The starting design is a nanobody (VHH) of 114 residues, set against a DUF4189 domain-containing protein from Gammaproteobacteria. Residues are numbered sequentially along each chain, without an antibody numbering scheme. All structures and outcomes described here are computed rather than measured.

Target sequence: MKKSLKHLLCLGLLGLSGSVYAEGGSCPSGYYPVGGQGAQGCAPIPNYNNGRQQGGSQPPPRPTGYWVKTWGAIAPSPKGGVLGTAVGADSKAEAERLALADCKKKGGQSCQVDLAYHNQCAAMILGDKTYNVAHAASVDEASRIGIKLCYNKNGACSVYYSACTEPRFVKY

Starting design: QVQLQESGGGLVQAGGSLRLSCAASGSTSIFFSAGWYRQAPGKQREFVAISYDGTTNYAGSVKGRFTISRDNAKNTVYLQMNSLEPEDTAVYYCNVREGLRLYWGQGTQVTVSA

Predicted starting complex, target first:
Amino acid sequence: MKKSLKHLLCLGLLGLSGSVYAEGGSCPSGYYPVGGQGAQGCAPIPNYNNGRQQGGSQPPPRPTGYWVKTWGAIAPSPKGGVLGTAVGADSKAEAERLALADCKKKGGQSCQVDLAYHNQCAAMILGDKTYNVAHAASVDEASRIGIKLCYNKNGACSVYYSACTEPRFVKY
Amino acid sequence: QVQLQESGGGLVQAGGSLRLSCAASGSTSIFFSAGWYRQAPGKQREFVAISYDGTTNYAGSVKGRFTISRDNAKNTVYLQMNSLEPEDTAVYYCNVREGLRLYWGQGTQVTVSA
Repeated sequence: MKKSLKHLLCLGLLGLSGSVYAEGGSCPSGYYPVGGQGAQGCAPIPNYNNGRQQGGSQPPPRPTGYWVKTWGAIAPSPKGGVLGTAVGADSKAEAERLALADCKKKGGQSCQVDLAYHNQCAAMILGDKTYNVAHAASVDEASRIGIKLCYNKNGACSVYYSACTEPRFVKY
Repeated sequence: QVQLQESGGGLVQAGGSLRLSCAASGSTSIFFSAGWYRQAPGKQREFVAISYDGTTNYAGSVKGRFTISRDNAKNTVYLQMNSLEPEDTAVYYCNVREGLRLYWGQGTQVTVSA
């Protein structure tokens, strides 16, 4: 038999940036949207979680800082048997560059970016025939999605790598 | 660099048994997974059996008749095939996963005569 190592069926670009999840109006409870210098984020509302805002007529609190998105990337070298990764980068391009550099530093050949993501978590799943990547709001969910997709094409599936890239708070 | 060599194929009458072997050379580590696949003429390669992380899985068409096993000391994967049927006729390939690297054997022919 001629070995035809199937390259990763990559869903990475379908999970583009996760920017759908990090919109200016989509802050979680206890946070309000902020922006500046190309950043999008949420700032904490002081005293929100206490449920002790008295009177209800106080002016809104001033923000003490702002959140900026951070980027991660997953860049395997299937032929070289190594994985390059990055988290906490300031841009998509930087995350991809760092992940490719990490892959090459580890001795990778034909390194390729399979996923870039922001303010989210990601998982890379190995199967007996293929591997895939997934992203979600948590490692657990990214892993579940990745495992489910893996079993569509494989009889053995396991999480190989998982990580999160958290937004970074910048104080004024 | 891992190299895989299958052996143990051949001609057998229906109802008979064969034991396939897949010897791995060049490996210095334990494989994440080892499996068997088969390809009949004119058909796509199909899954037969897999062993990983203390678990085994089988294709429905071979469950109860085929058994995958490993001998880590010999770095060898086996497929015991019992109650063979003419529909089991194919080239059988083993594979192993070592990290991100996936290796395939050259294949061994199994022919089951009616």

The nanobody meets the target with all three CDRs. In CDR3, Leu100 rests among the target's strand residues Gly81, Val82, Leu83, Met124 and Tyr160. Arg101 hydrogen-bonds to the backbone of target Gly80, and Leu102 lies against target Lys129. Arg97 covers target Leu126 and bonds to the backbone of Gly127 and Thr130, while Asn95 and framework Tyr37 both bond to target Asp128. In CDR1, Phe32 touches target Ser158. In CDR2, Ile50 meets the target's loop residues Asp128, Gly155 and Ala156, Tyr52 bonds to its helical Tyr151, and Asn57 bonds to the backbone of Gly155. Each candidate mutates the binder and is compared with the best design so far.

With Phe32Ile + Tyr52Asp + Tyr103Asp installed, the nanobody is predicted to be a far inferior binder. It cannot be placed reliably, so its new contacts are unknown. The mutations remove the rings that met target Ser158, Tyr151 and Ala156, while Tyr103 had no stable contact. Two added carboxylates may also be unwelcome on a face that binds the target's acidic Asp128.

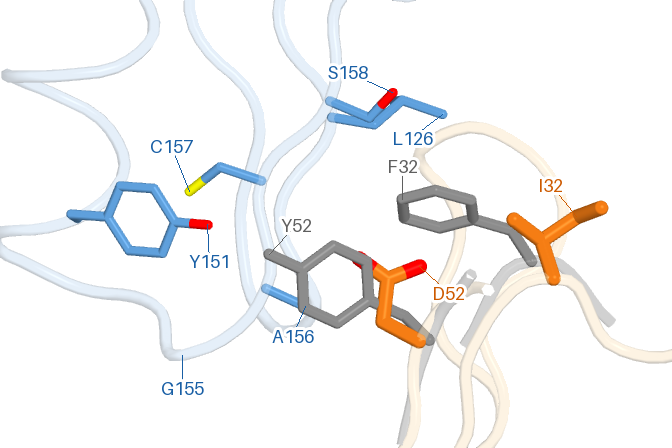
Phe32Ile and Tyr52Asp are laid onto the earlier pose near target Tyr151, Ala156 and Ser158, with old side chains gray, new ones orange and target residues blue. Each close-up shows one of several predicted models, with close polar atoms joined by dashes; the text counts only contacts that most of the models share.

The next change is Tyr52Phe + Arg101Lys + Leu102Val, and the predicted outcome for binding is a decline. No dependable pose emerges. Although each mutation is conservative, Phe lacks the hydroxyl for a bond to target Tyr151, Lys offers fewer hydrogen-bond donors near Gly80, and Val has less reach toward Lys129.

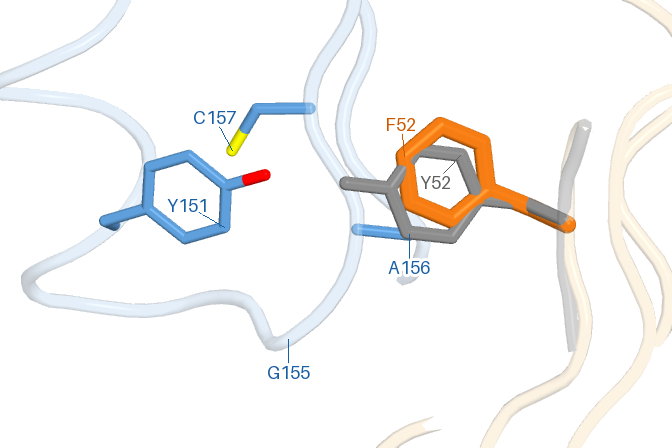
Tyr52Phe is laid onto the earlier pose beside target Tyr151 and Ala156.

Where Tyr52Val + Arg97Phe is made, predicted affinity falls sharply. The binding mode becomes uncertain. Neither new side chain can form hydrogen bonds, so the likely cost is the loss of the links from position 52 to target Tyr151 and from position 97 to the backbone of Gly127 and Thr130.

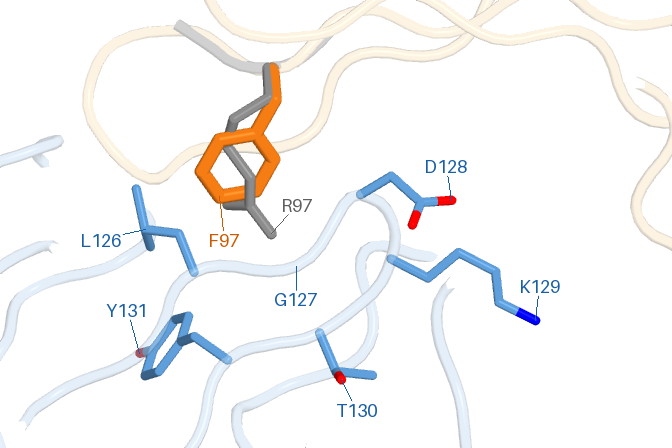
Arg97Phe is laid onto the earlier pose near target Leu126, Gly127 and Thr130.

With Phe32Met + Arg101His, the candidate is expected to bind less avidly. Its placement is unresolved. A flexible chain replaces the flat ring against target Ser158, and histidine may be too short to reach the Gly80 backbone as arginine did.

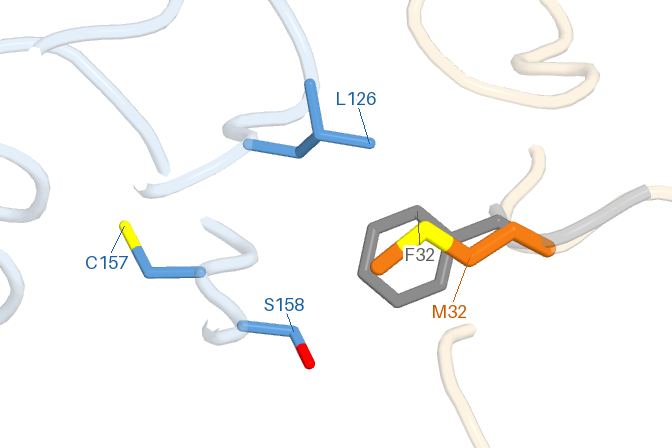
Phe32Met is laid onto the earlier pose near target Cys157 and Ser158.

Benchmarked against the best design so far, Tyr52Phe + Leu100Phe ranks lower for predicted binding. There is no trustworthy pose to inspect. Position 52 again gives up its hydroxyl, and a rigid ring may fit poorly where leucine nestled among target Val82, Leu83 and Met124.

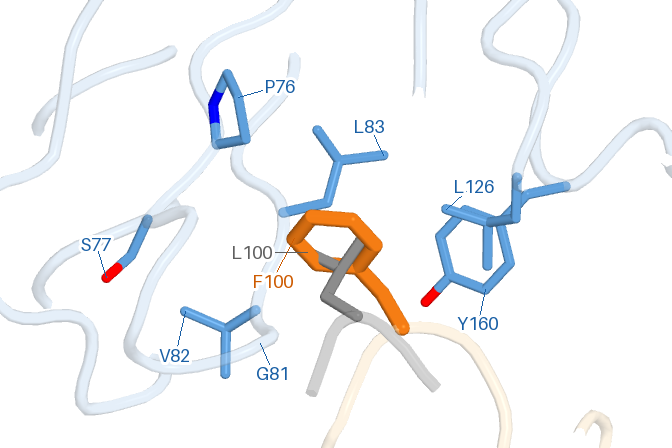
Leu100Phe is shown near target Gly81, Val82, Leu83 and Tyr160.

Installing Arg101Gln + Leu102Ile gives an inferior binder in the prediction. The complex is too uncertain to show why. Glutamine shortens and neutralizes the side chain beside target Gly80, while isoleucine branches closer to the backbone than leucine and may sit differently against Lys129.

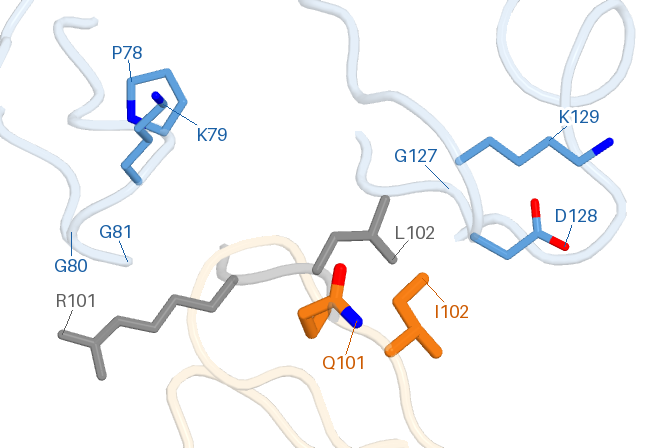
Arg101Gln and Leu102Ile are shown near target Gly80, Gly81 and Lys129.

The binder next receives Tyr52Met + Leu102Tyr, and its modelled binding declines. The candidate finds no settled position. Methionine cannot reproduce the hydroxyl bond to target Tyr151, and tyrosine needs more room beside Lys129 than leucine did. Either could contribute.

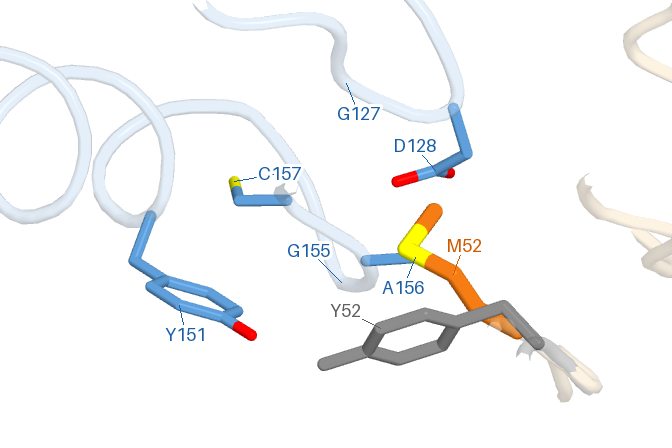
Tyr52Met is laid onto the earlier pose near target Tyr151, Gly155 and Ala156.

With Leu100Phe + Leu102His, computed affinity slips. Here too the pose is unclear. Both CDR3 leucines become rings, which may adapt less readily to the target's hydrophobic strand surface and to Lys129. The starting design remains the best so far.

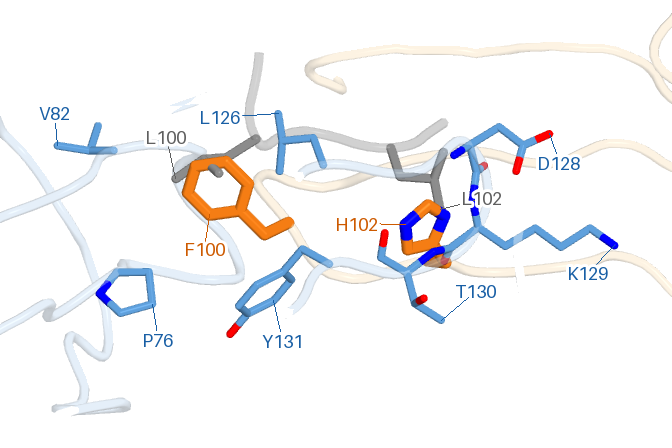
Leu100Phe and Leu102His are shown near target Val82, Leu126 and Lys129.

With Phe32His + Ile50Tyr + Tyr52Trp, the nanobody is expected to bind far more avidly. The pose shifts, and the three new rings gather along the target strand running from Cys157 to Tyr160. His32 hydrogen-bonds to Ser158, which phenylalanine only touched, and also reaches Tyr160. Tyr50 covers Ala156, Cys157 and Ser158 and bonds to that same serine. Trp52 trades the bond to Tyr151 for one to the Cys157 backbone and lies against Ser158 and Val159.

CDR3 adjusts as well. Leu100 gains a backbone-to-backbone hydrogen bond with target Gly81, Arg101 moves its bond from Gly80 to the Lys79 backbone, and Leu102 now meets Asp128. The small side chains of Ala156 and Ser158 plausibly let broad rings approach the strand closely, though no single mutation can be credited. All three are carried forward.

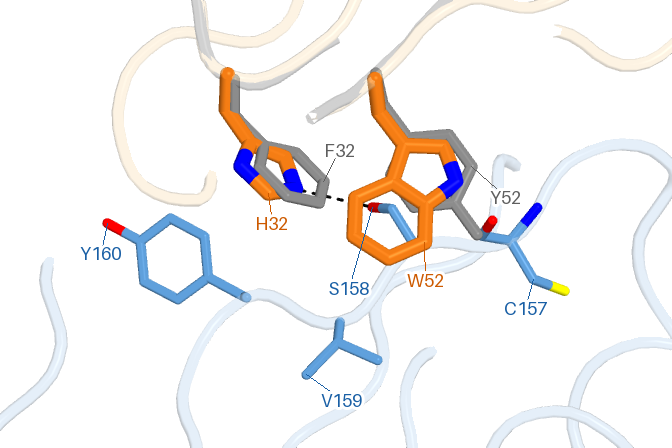
Phe32His and Tyr52Trp are shown along target Cys157, Ser158, Val159 and Tyr160, with the old binder laid onto the new pose.

Against this new best design, Ile30Thr + Arg101Leu ranks higher for predicted binding. Position 30 in CDR1 has no lasting target contact before or after. Leu101 keeps the contact with target Gly81 but gives up the bond to the Lys79 backbone. A neutral side chain may be easier to bury beside that lysine than a second positive charge, but the contacts alone do not explain the gain. Both mutations are kept.

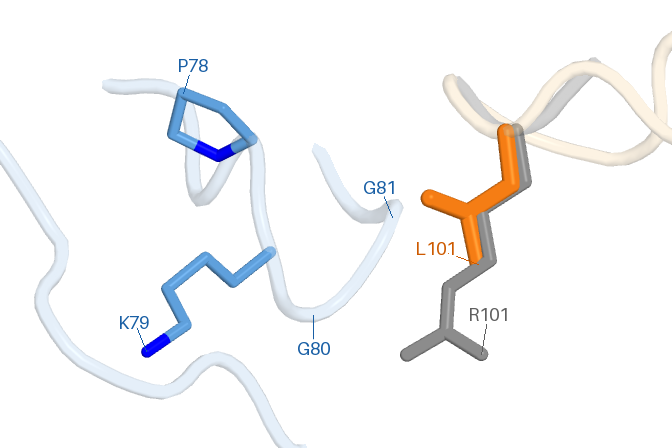
Arg101Leu is shown near target Lys79, Gly80 and Gly81.

With Tyr50Phe + Thr55Ile installed, the model predicts a superior binder. Phe50 still covers target Ala156, Cys157 and Ser158 but no longer bonds to the serine, suggesting that the ring matters more than the hydroxyl. Position 55 in CDR2 makes no consistent contact in either form, so the source of the improvement is unclear. This candidate becomes the best design so far.

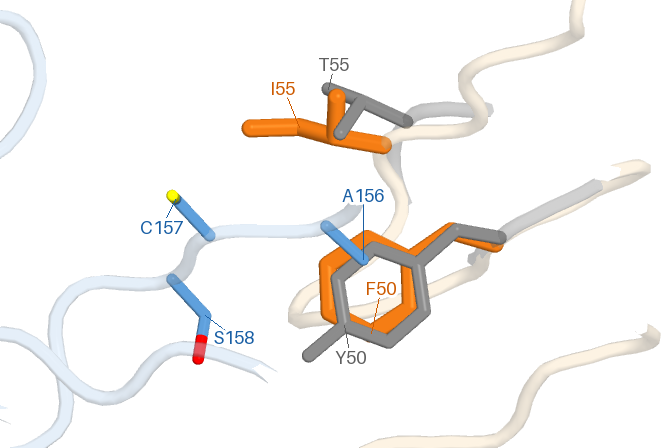
Tyr50Phe and Thr55Ile are shown with target Ala156, Cys157 and Ser158.

The change Arg97Trp + Leu100Ala + Leu101Ala brings a steep decline in predicted binding. No reliable pose remains. In the parent, Leu100 contacts target Pro76, Gly81, Val82, Met124, Leu126 and Tyr160, a pocket that alanine would leave largely empty. Position 101 also loses bulk over Gly81, and tryptophan may not reproduce the arginine's bond to the Gly127 backbone.

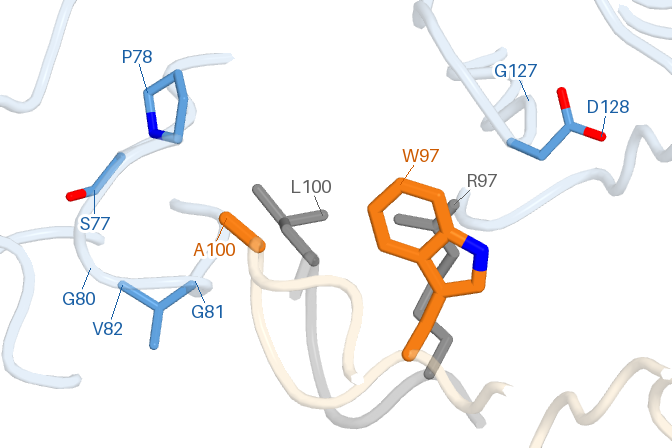
Leu100Ala and Arg97Trp are laid onto the earlier pose near target Gly81, Val82 and Gly127.

Where Trp52Phe + Leu100Arg + Leu101Trp is made, expected affinity drops heavily. The candidate cannot be positioned with confidence. Phenylalanine lacks the indole NH that can bond to the target's Cys157 backbone, arginine brings a charge to the hydrophobic pocket, and tryptophan may crowd Gly81.

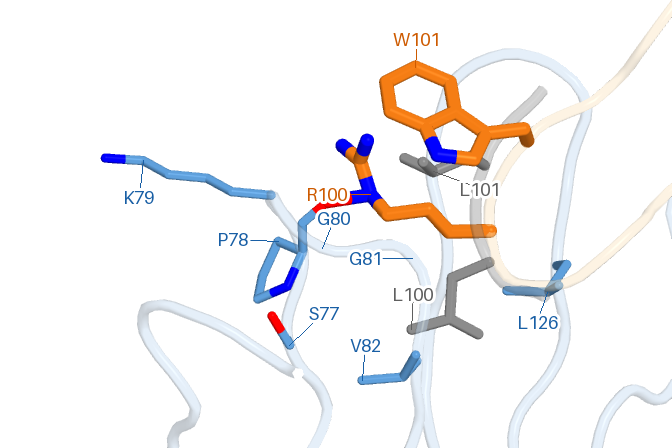
Leu100Arg and Leu101Trp are shown near target Gly81, Val82 and Leu126.

With Phe50Glu + Leu100Val, the binder is predicted to hold the target much less avidly. Its orientation is left in doubt. Glutamate replaces the ring over target Ala156 to Ser158, a stretch with no positive charge to pair with, and valine probably reaches less deeply toward Met124 and Leu126.

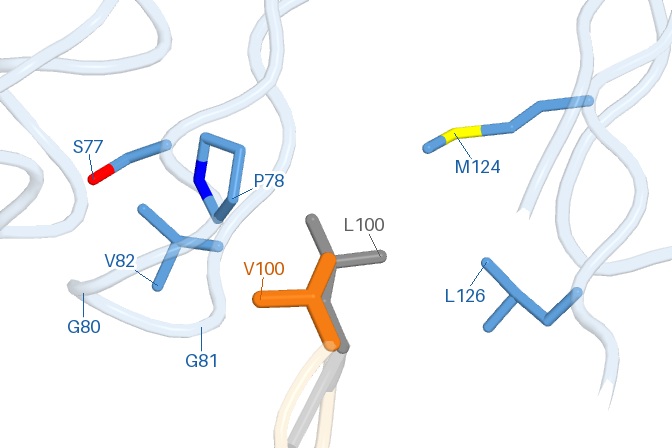
Leu100Val is laid onto the earlier pose near target Val82, Met124 and Leu126.

Compared with the best design so far, Leu101Asp + Leu102Ile ranks far lower for computed binding. Asp101 only grazes target Gly80 and Gly81, and Ile102 loses the leucine's contact with Asp128. Farther away, His32 no longer rests against Ser158, and Trp52 loses its bond to the Cys157 backbone. A poorer fit in CDR3 thus appears to loosen the other loops.

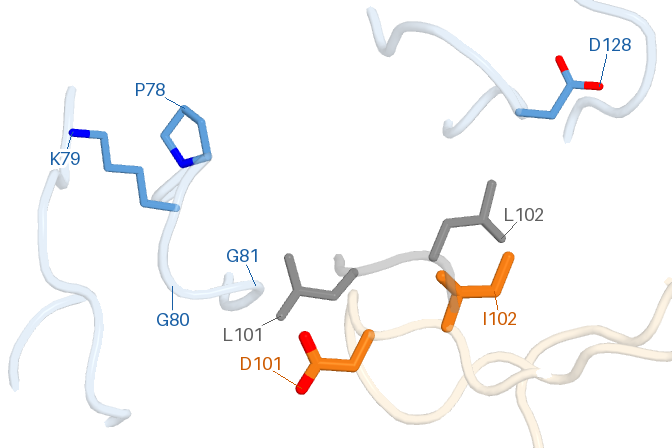
Leu101Asp and Leu102Ile are shown near target Gly80, Gly81 and Asp128.

Installing Gly99Tyr + Leu100Tyr yields a far inferior binder by prediction. Gly99 lightly brushed target Gly81, Leu126 and Tyr160, whereas Tyr99 brushes only Tyr160. Tyr100 keeps several pocket contacts and reaches Pro78, but loses Pro76, Val82 and the backbone bond with Gly81. The binder's Asn57 gains a bond to target Tyr151, while Trp52 loses its bond to Cys157. The added bulk probably keeps CDR3 from seating fully.

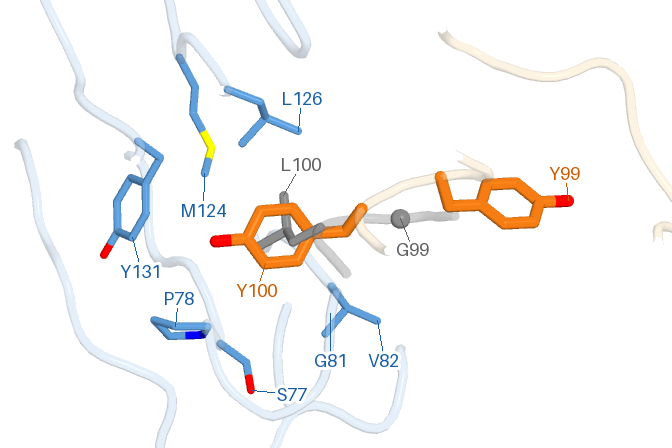
Leu100Tyr and Gly99Tyr are shown near target Pro78, Gly81, Met124 and Leu126.

The change Phe50Gly + Leu102Ala produces a large decline in modelled binding. No credible pose is found. Glycine removes the ring covering target Ala156 to Ser158, and alanine trims the side chain that met Asp128, presumably weakening two separate supports at once.

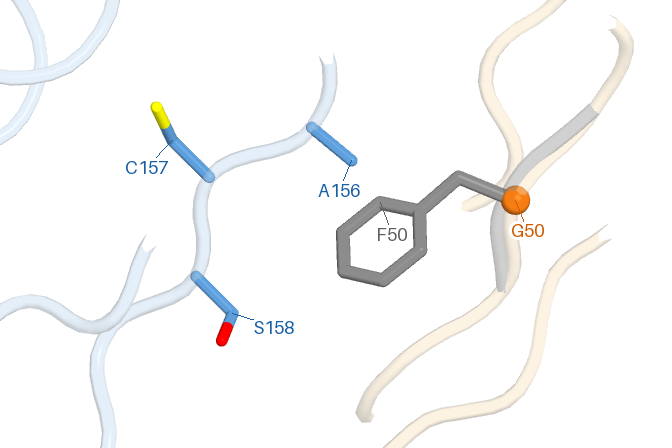
Phe50Gly is laid onto the earlier pose beside target Ala156, Cys157 and Ser158.

The best design overall carries Ile30Thr + Phe32His + Ile50Phe + Tyr52Trp + Thr55Ile + Arg101Leu. It is predicted to bind far better than the starting design, with a confidently modelled interface.

Final design: QVQLQESGGGLVQAGGSLRLSCAASGSTSTFHSAGWYRQAPGKQREFVAFSWDGITNYAGSVKGRFTISRDNAKNTVYLQMNSLEPEDTAVYYCNVREGLLLYWGQGTQVTVSA

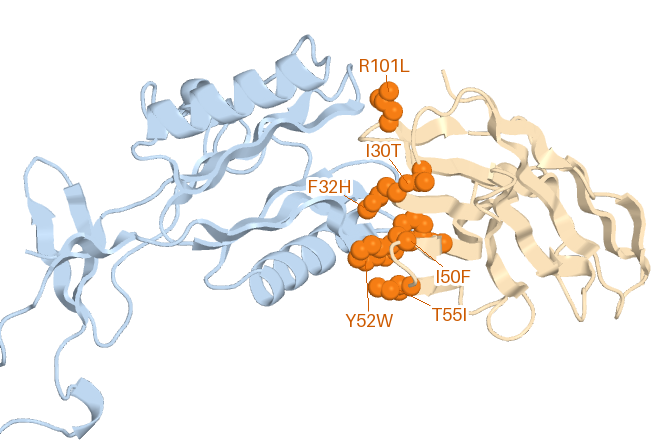
The whole final complex is shown with the target pale blue, the binder pale orange and the side chains that differ from the start as orange spheres.

The predictions favor a binder that engages two neighboring features of this target. The first is the stretch from Gly155 to Tyr160, which takes rings: histidine at binder position 32 to bond with Ser158, phenylalanine at 50 for nonpolar cover, tryptophan at 52 to bond with the Cys157 backbone, and framework Phe47 over Gly155 and Ala156. The second is the hydrophobic pocket around target Val82, Met124 and Leu126, which takes leucine at position 100, with its backbone bonded to Gly81. Around it, the favored design places Leu101 over target Gly81, Arg97 against Leu126 and the Gly127 backbone, and Tyr37 and Leu102 at Asp128.

The predictions disfavor candidates that replace Leu100 with smaller, aromatic or charged residues, replace Arg97 with a ring, alter Leu102, remove the ring at 50, or put acidic groups at 50, 52 or 101. Because every mutation comes in combination, these preferences are inferences. Together they point to close-fitting leucines and rings, with hydrogen bonds directed to the target's backbone, Ser158 and Asp128.